A methionine with two phenylalanines close by along its helix marks this site on a bacterial PEGA domain-containing protein. Acidic residues lie beside it, and a second helix and neighbouring strands and loops extend the surface.

Target: MASLTPAQSAQVSSWVAAGETLSQIQARLSSELGITMTFMDVRFLVDDLNLTLVEKEEPKKPDEVAAAPVGVEDPAAAPPATGGTVTVEVDTIAQPHAMVSGNVTFSDGQKADWSIDHQGRPGMTVRLPGYRPTQEDIVEFQTKLDAALRQAGY

Starting minibinder, 87 residues: SGEYVRRNRRRMDRFLRIFMRLMMEAKTDEELEKAYRNAQEELRNFLKELEVMFRERGLEREFRRLKAYAENQLRILFRVARHKLRQ

The predicted pose of the binder on its target:
């Protein structure tokens, strides 16, 4: 995947300025310049060129009334033992570098400190160097963090 | 093929970082909601391409985990951006 020439980069810049979408840019790279990129590579290219897509705001209108049948909630269903051995705690007072911070205990008892900084970037520092949580624990961590943030008003 | 999964996790993290930045730049609830909808649409397109590539390598289970990770992360980032906007 060769880098674009300066002339090709200028063409991409002009297409962005004209309000073209990433899909349109992808198609034109292929048809006009013979450059095949995945959708994600086009997103990275636009970001590398410091371009901002034009806001042609046609918000998608969710006008289908899809009556998905929702099962009746059974309040007698005890919270199942979800197998959730991941626990998430939110600091009452966030670390100075963070908008919100806390800790997590993974299913094997290993601990990490998590944070979301003032730029919205997530971070995690495991307490045992070299420890890597399983992917299943990472997804459970995200699920419990999402719930904790919602309960805190996020 | 553990390296293939890790490489695509890093590509996903780069994608999420771009949209974290765009959502954090929003000045109104309407701008933020539009940025979030745009991020969801782009993530859907990326995941569609990744699903084909992972399936061709027999990595469907790993794809499902990566998809769950990315969708959860984007929702968390949206909550954080919304909270900051309302401060």
């Amino acid at each position: 995947m060769a880098s674009l020439t300066p002339a090709q980069s200028a063409q991409v810049s002009s297409w962005v300025a004209a309000g073209e979408t990433l899909s349109q840019i992808q198609a034109r790279l292929s048809s006009e310049l013979g450059i095949t990129m995945t959708f994600m590579d086009v997103r990275f290219l636009v970001d590398d060129l410091n371009l901002t897509l034009v806001e042609k705001e046609e918000p998608k209108k969710p006008d289908e009334v899809a009556a998905a049948p929702v099962g009746v909630e059974d309040p007698a269903a005890a919270p199942p033992a979800t197998g959730g051995t991941v626990t998430v705690e939110v600091d009452t007072i966030a670390q100075p570098h963070a908008m919100v911070s806390g800790n997590v205990t993974f299913s094997d008892g290993q601990k990490a400190d998590w944070s979301i900084d003032h730029q919205g970037r997530p971070g995690m520092t495991v307490r045992l160097p070299g420890y890597r949580p399983t992917q299943e624990d990472i997804v459970e961590f995200q699920t419990k963090l999402d719930a904790a943030l919602r309960q805190a008003g996020y | 093929s553990g390296e293939y999964v890790r490489r695509n996790r890093r590509r996903m993290d780069r994608f999420l970082r771009i949209f974290m930045r765009l959502m954090m730049e929003a000045k109104t609830d309407e701008e933020l909601e539009k940025a979030y909808r745009n991020a969801q649409e782009e993530l859907r397109n990326f995941l569609k391409e990744l699903e084909v590539m992972f399936r061709e390598r027999g990595l469907e289970r790993e794809f499902r985990r990566l998809k769950a990770y990315a969708e959860n992360q984007l929702r968390i980032l949206f909550r954080v951006a919304r909270h900051k906007l309302r401060q």

Every structure and outcome here is computed, and none has been confirmed by experiment. Each variant substitutes residues in the parent, the best binder so far.

## R65L/Y69Q/K84E

Problem: On binder helix 3, Arg65 touches target Gln135 and pairs with Glu136, Tyr69 meets target Ile138 and Gln142, and Lys84 reaches target Met99 and His118. Is R65L/Y69Q/K84E bad news for binding?

Solution: No, the prediction is good news, and this becomes the parent. Leu65 lies against target Gln135 and Glu136, Gln69 adds hydrogen bonds to target Gln135 and contact with Val139, and Glu84 keeps target Met99. Closer fit may outweigh the lost salt bridge, but no substitution is isolated.

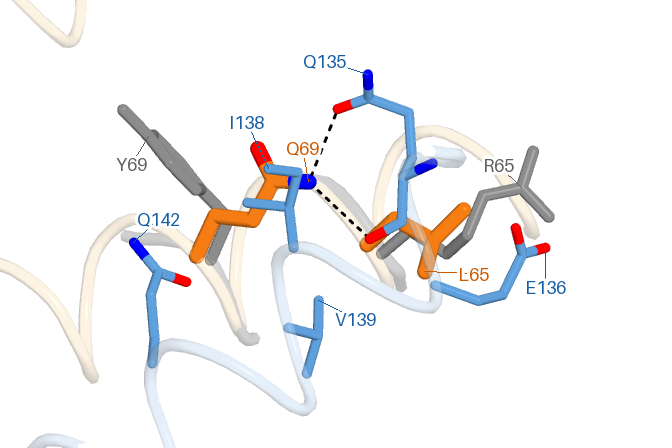
Y69Q and R65L near target Gln135, Glu136 and Gln142, with old side chains gray, new ones orange and target residues blue. Only one of the repeated predictions is pictured each time, with dashes for its possible hydrogen bonds; the text counts only contacts that most of the models share.

## R11K/R61H

Problem: Binder Arg11, on helix 1, pairs with target Asp41 and touches Met40 and Phe44; Arg61, on helix 3, pairs with target Glu136. Might R11K/R61H bind more poorly?

Solution: No; predicted binding is similar, and the parent stays. Lys11 keeps its salt bridge and His61 hydrogen-bonds to target Glu136, so both acids seem adequately partnered.

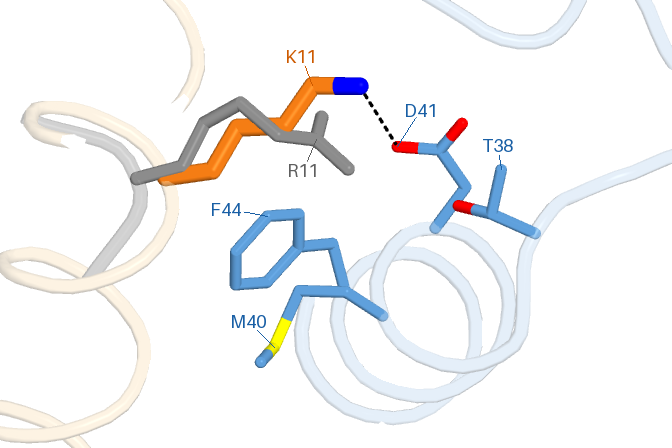
R11K beside target Met40, Asp41 and Phe44.

## Q69Y/E84N

Problem: Binder Gln69 hydrogen-bonds to target Gln135, and Glu84 rests on target Met99. Can you tell me whether Q69Y/E84N weakens or strengthens the grip?

Solution: Neither; the modelled grip is essentially unchanged, and we keep the parent. Tyr69 loses those bonds but retains target Ile138 and Gln142, while Asn84 only grazes the target. The bonds therefore look dispensable.

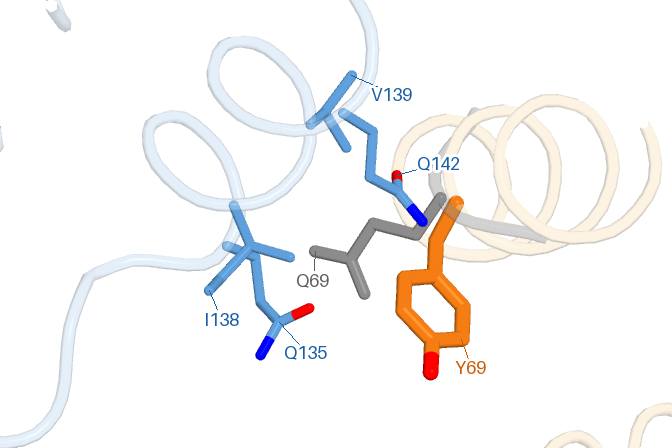
Q69Y among target Gln135, Ile138, Val139 and Gln142.

## R14M/A68H/N72Q

Problem: On binder helix 1, Arg14 pairs with target Asp48 and leans on Phe44. On helix 3, Ala68 touches target Val139, and Asn72 target Gln142 and Thr143. Is R14M/A68H/N72Q affinity-enhancing or affinity-reducing?

Solution: It is expected to be strongly reducing, and is dropped. The binder shifts, Met14 finds no stable partner, and His68 hardly reaches the target, though Gln72 keeps its contacts. The lost salt bridge or extra bulk at position 68 could be responsible.

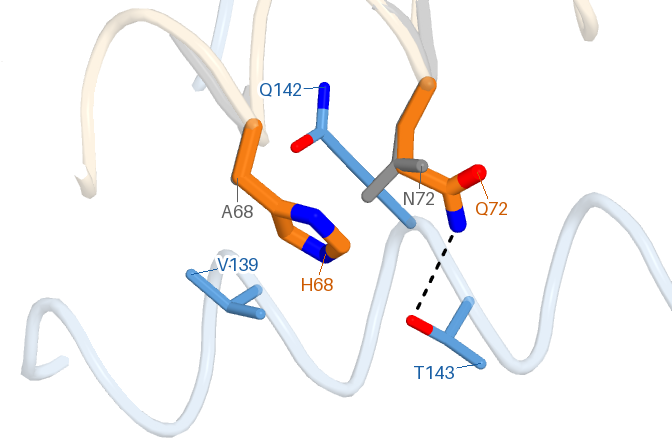
N72Q and A68H near target Val139, Gln142 and Thr143, with the old binder overlaid on the new pose.

## K34R

Problem: Binder Lys34, on helix 2, only brushes target Glu55 and Glu57. After K34R, how well does the design bind?

Solution: About as well as before, by prediction, so the parent stands. Arg34 forms salt bridges with target Glu55 and Glu58. On a loop, such pairs may scarcely repay the cost of displacing water and restricting motion.

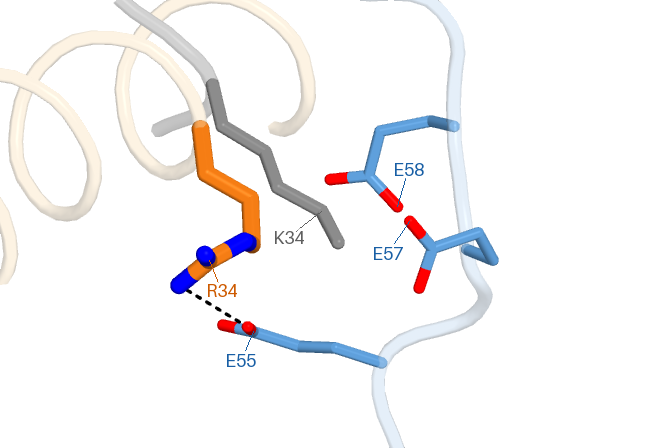
K34R beside target Glu55, Glu57 and Glu58.

## F19Q/M20F

Problem: On binder helix 1, Phe19 grazes target Arg43 and Met20 rests on target Gly120. How does F19Q/M20F change affinity?

Solution: It raises predicted affinity, and both substitutions carry forward. Gln19 remains marginal, while Phe20 covers target Met99, Gln119 and Gly120. A flat ring plausibly suits the backbone exposed at glycine, although either change could contribute.

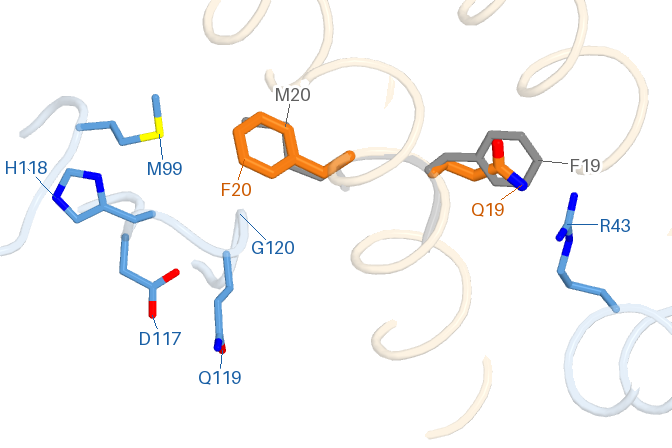
M20F and F19Q with target Arg43, Met99, Gln119 and Gly120.

## N45R/R79Y

Problem: Binder Asn45, on helix 2, touches target Phe39. Arg79, on helix 3, pairs with target Asp146 and bonds to the Tyr154 backbone, close to the target's like-charged Arg150. Is N45R/R79Y bad news for binding?

Solution: Yes, predicted binding is weaker, and the parent remains. Arg45 hydrogen-bonds to target Ser23, and Tyr79 to target Asp146 and Arg150. These bonds may not replace the salt bridges lost at binder positions 79 and 61.

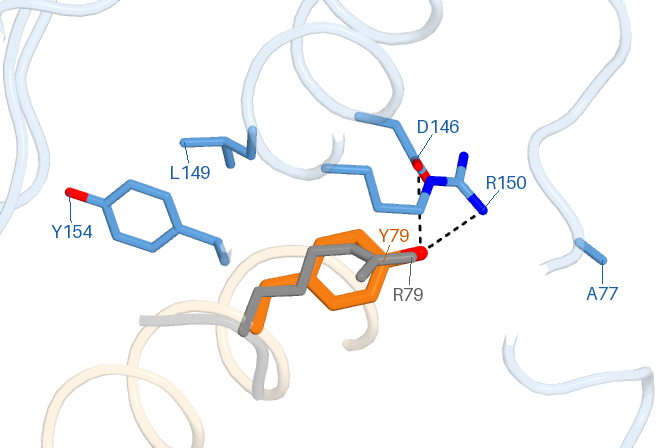
R79Y among target Asp146, Arg150 and Tyr154.

## F46A

Problem: Binder Phe46, on helix 2, presses against target Met40. Might F46A be expected to bind more poorly?

Solution: No; it is predicted to bind better and becomes the parent. Ala46 makes little contact, but binder Met12 now reaches target Met40, and binder Phe15 gains target Phe39 and Phe44. Removing the ring apparently lets helix 1 settle onto this hydrophobic patch.

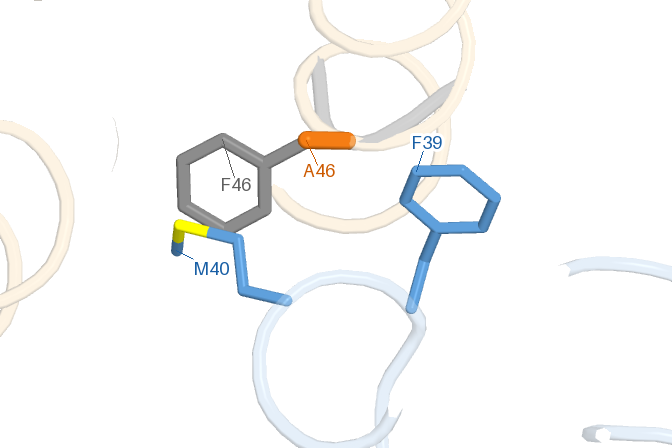
F46A beside target Phe39 and Met40.

## L22F/N45M/Q69Y

Problem: Binder Leu22, on helix 1, skims target Arg43; Asn45 touches target Phe39; Gln69 bonds to target Gln135. Would you say L22F/N45M/Q69Y weakens or strengthens the grip?

Solution: Neither, as computed, so nothing carries forward. Phe22 lies against target Arg43, Met45 keeps target Phe39, and Tyr69 again gives up target Gln135. Small gains and losses may cancel.

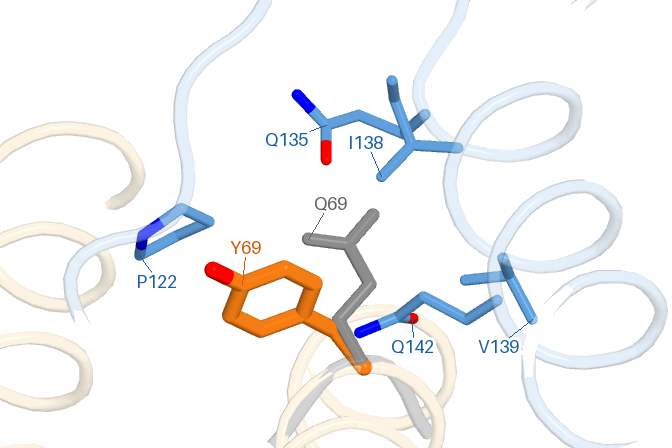
Q69Y near target Gln135, Ile138 and Gln142.

## E33D/Y36H

Problem: Glu33 and Tyr36, on binder helix 2, have no lasting target contact. Is E33D/Y36H affinity-enhancing or affinity-reducing?

Solution: It is expected to be neither, and the parent stays. The replacements also find no partner, which probably explains the indifference.

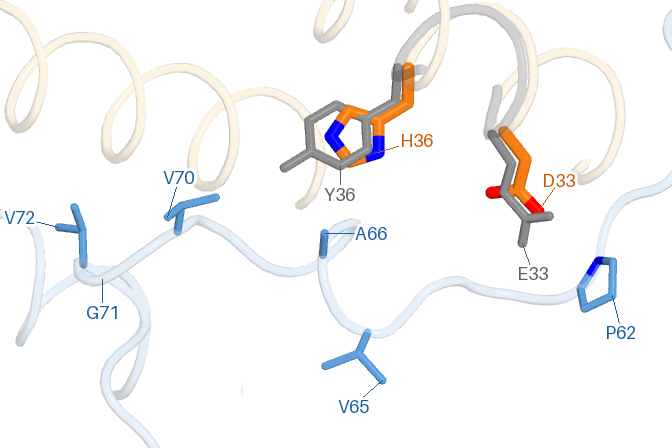
Y36H and E33D with target Pro62, Val65 and Val70.

## E49R/V80G

Problem: Binder Glu49, on helix 2, touches target Thr38 and hydrogen-bonds to Gln26 and the Phe39 backbone. Val80, on helix 3, rests on target Met99. After E49R/V80G, how well does the design bind?

Solution: Far less well, by prediction, and we discard it. The binder shifts, both positions almost lose touch with the target, and binder Arg11 and Arg14 shed contacts. Arginine probably cannot replace glutamate as a hydrogen-bond acceptor, while glycine removes packing and may loosen the helix.

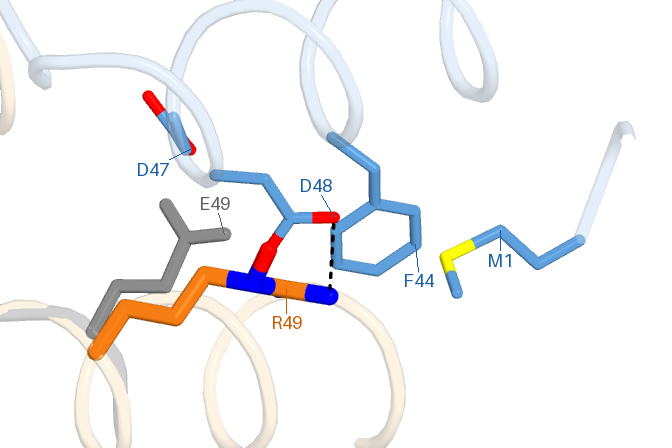
E49R with target Met1, Phe44, Asp47 and Asp48, the old binder overlaid on the new pose.

## F20R/L65V/R79Y

Problem: Binder Phe20 covers target Met99, Gln119 and Gly120; Leu65 touches target Gln135 and Glu136; Arg79 pairs with target Asp146. How does F20R/L65V/R79Y change affinity?

Solution: It lowers computed affinity sharply, so the parent holds. In a shifted pose, Arg20 only bonds to the target's Gln119 backbone, Val65 loses target Glu136, and Tyr79 trades its salt bridge for hydrogen bonds. The losses may compound, but their shares are unknown.

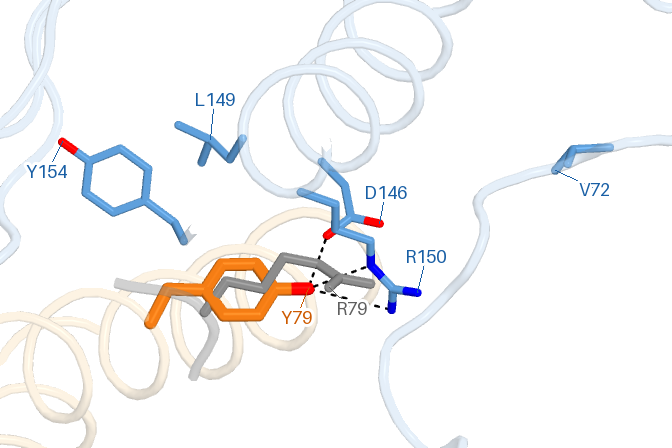
R79Y near target Asp146, Leu149, Arg150 and Tyr154.

## F15W

Problem: Binder Phe15, on helix 1, nestles among target Phe39, Met40, Arg43 and Phe44. May I ask whether F15W is bad news for binding?

Solution: The prediction is neither good nor bad, and Phe15 stays. Trp15 keeps all those partners except target Phe39, suggesting that the patch accepts a larger ring without rewarding it.

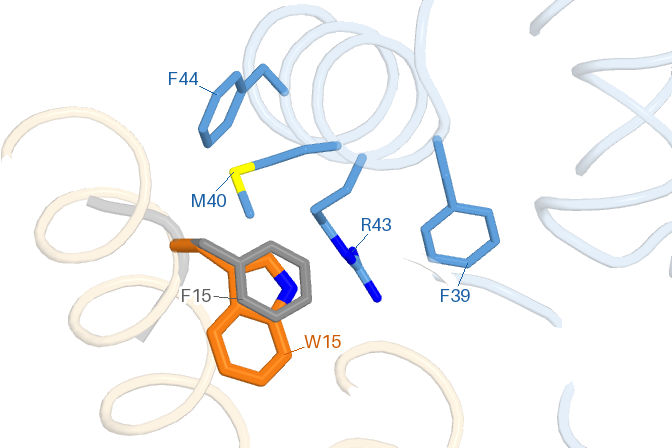
F15W among target Phe39, Met40, Arg43 and Phe44.

## R7E/E49Q

Problem: Binder Arg7, on helix 1, has no regular target partner; Glu49 bonds to target Gln26 and the Phe39 backbone. Might R7E/E49Q bind more poorly?

Solution: No; similar binding is expected, and the parent remains. Glu7 stays clear, while Gln49 keeps only the backbone bond. Accepting that bond may matter more than carrying a negative charge.

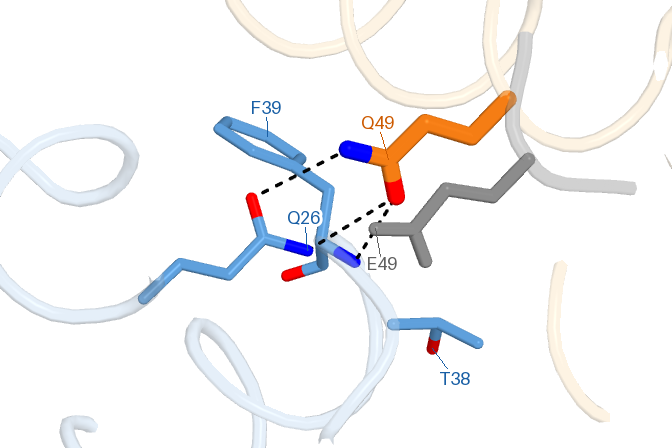
E49Q beside target Gln26, Thr38 and Phe39.

## E30N/L65Y/R79L

Problem: Binder Glu30, on helix 2, lies outside the interface; Leu65 touches target Gln135 and Glu136; Arg79 pairs with target Asp146. Does E30N/L65Y/R79L weaken or strengthen the grip?

Solution: Neither; the predicted grip is much the same, and we keep the parent. Asn30 remains unengaged, Tyr65 adds a hydrogen bond to target Glu136, and Leu79 fits against target Asp146, Leu149, Arg150 and Tyr154. That packing or the new bond may offset the missing salt bridge.

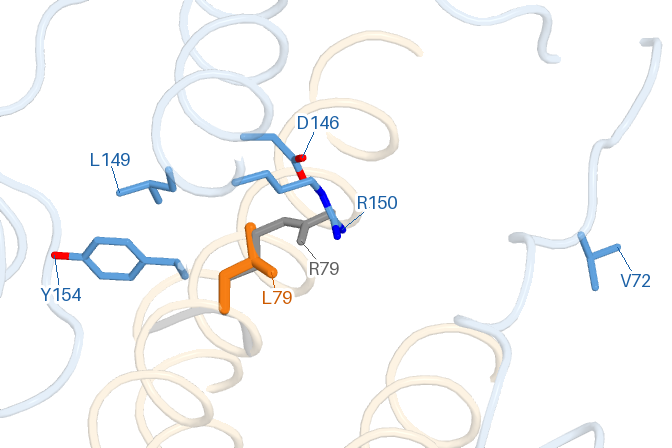
R79L among target Asp146, Leu149, Arg150 and Tyr154.

## K34R/R61V/R79W

Problem: Binder Lys34 contacts target Glu55 and Lys56, while Arg61 and Arg79 pair with target Glu136 and Asp146 respectively. Is K34R/R61V/R79W affinity-enhancing or affinity-reducing?

Solution: It is expected to be greatly reducing, and is set aside. Arg34 pairs with target Glu55, Val61 loses contact, and Trp79 packs without polar bonds. Since K34R alone is neutral in an earlier parent, suspicion falls on the other two substitutions.

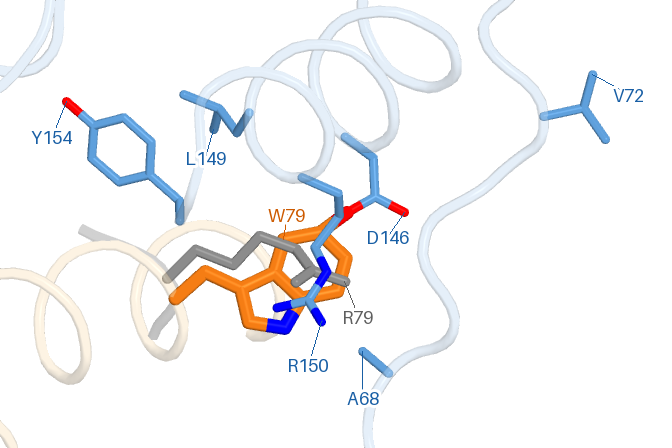
R79W near target Asp146, Arg150 and Tyr154.

## R21K/L77F

Problem: Binder Arg21, on helix 1, pairs with target Asp47; Leu77, on helix 3, touches target Gly120. After R21K/L77F, how well does the design bind?

Solution: About as well as before, in the model, so the parent stands. Lys21 and Phe77 keep the same partners, presumably because charge and hydrophobic character are conserved.

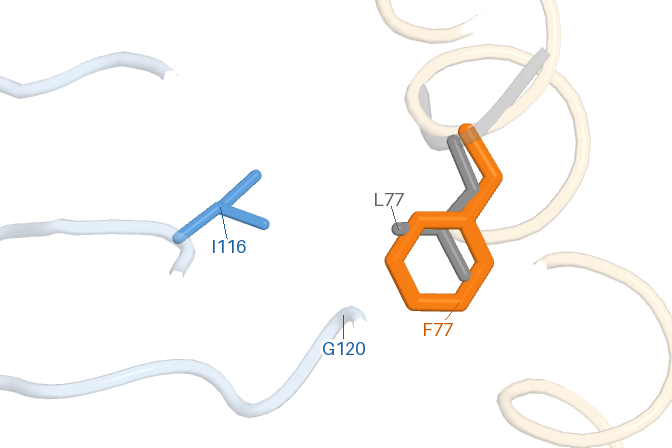
L77F beside target Ile116 and Gly120.

## What the target wants

The best design carries F19Q/M20F/F46A/R65L/Y69Q/K84E and is predicted to bind far better than the start.

Its sequence: SGEYVRRNRRRMDRFLRIQFRLMMEAKTDEELEKAYRNAQEELRNALKELEVMFRERGLEREFRLLKAQAENQLRILFRVARHELRQ

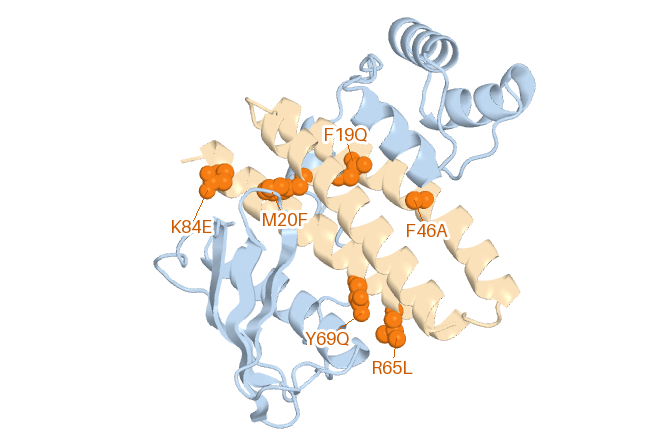
The final complex, target pale blue and binder pale orange, with side chains differing from the start as orange spheres.

The predictions favor an aromatic ring at binder position 15 against target Phe39, Met40 and Phe44, with a small residue at binder position 46, the only gain traced to one substitution. They also favor designs with phenylalanine at 20, over target Met99 and Gly120, and leucine at 65, beside target Gln135. Position 69 accepts glutamine or tyrosine.

Around that packing, favored designs keep positive side chains at 11, 14 and 21 for target Asp41, Asp48 and Asp47, a hydrogen-bond acceptor at 49, a polar partner for target Glu136 at 61, and arginine or leucine at 79. Extra salt bridges from position 34 bring no predicted benefit.

The warnings all come from combined substitutions, so each is tentative. The predictions favor avoiding aromatic rings at binder position 79, arginine at 20 or 49, bulk at 68, glycine at 80, and nonpolar replacements for the arginines at 14 and 61.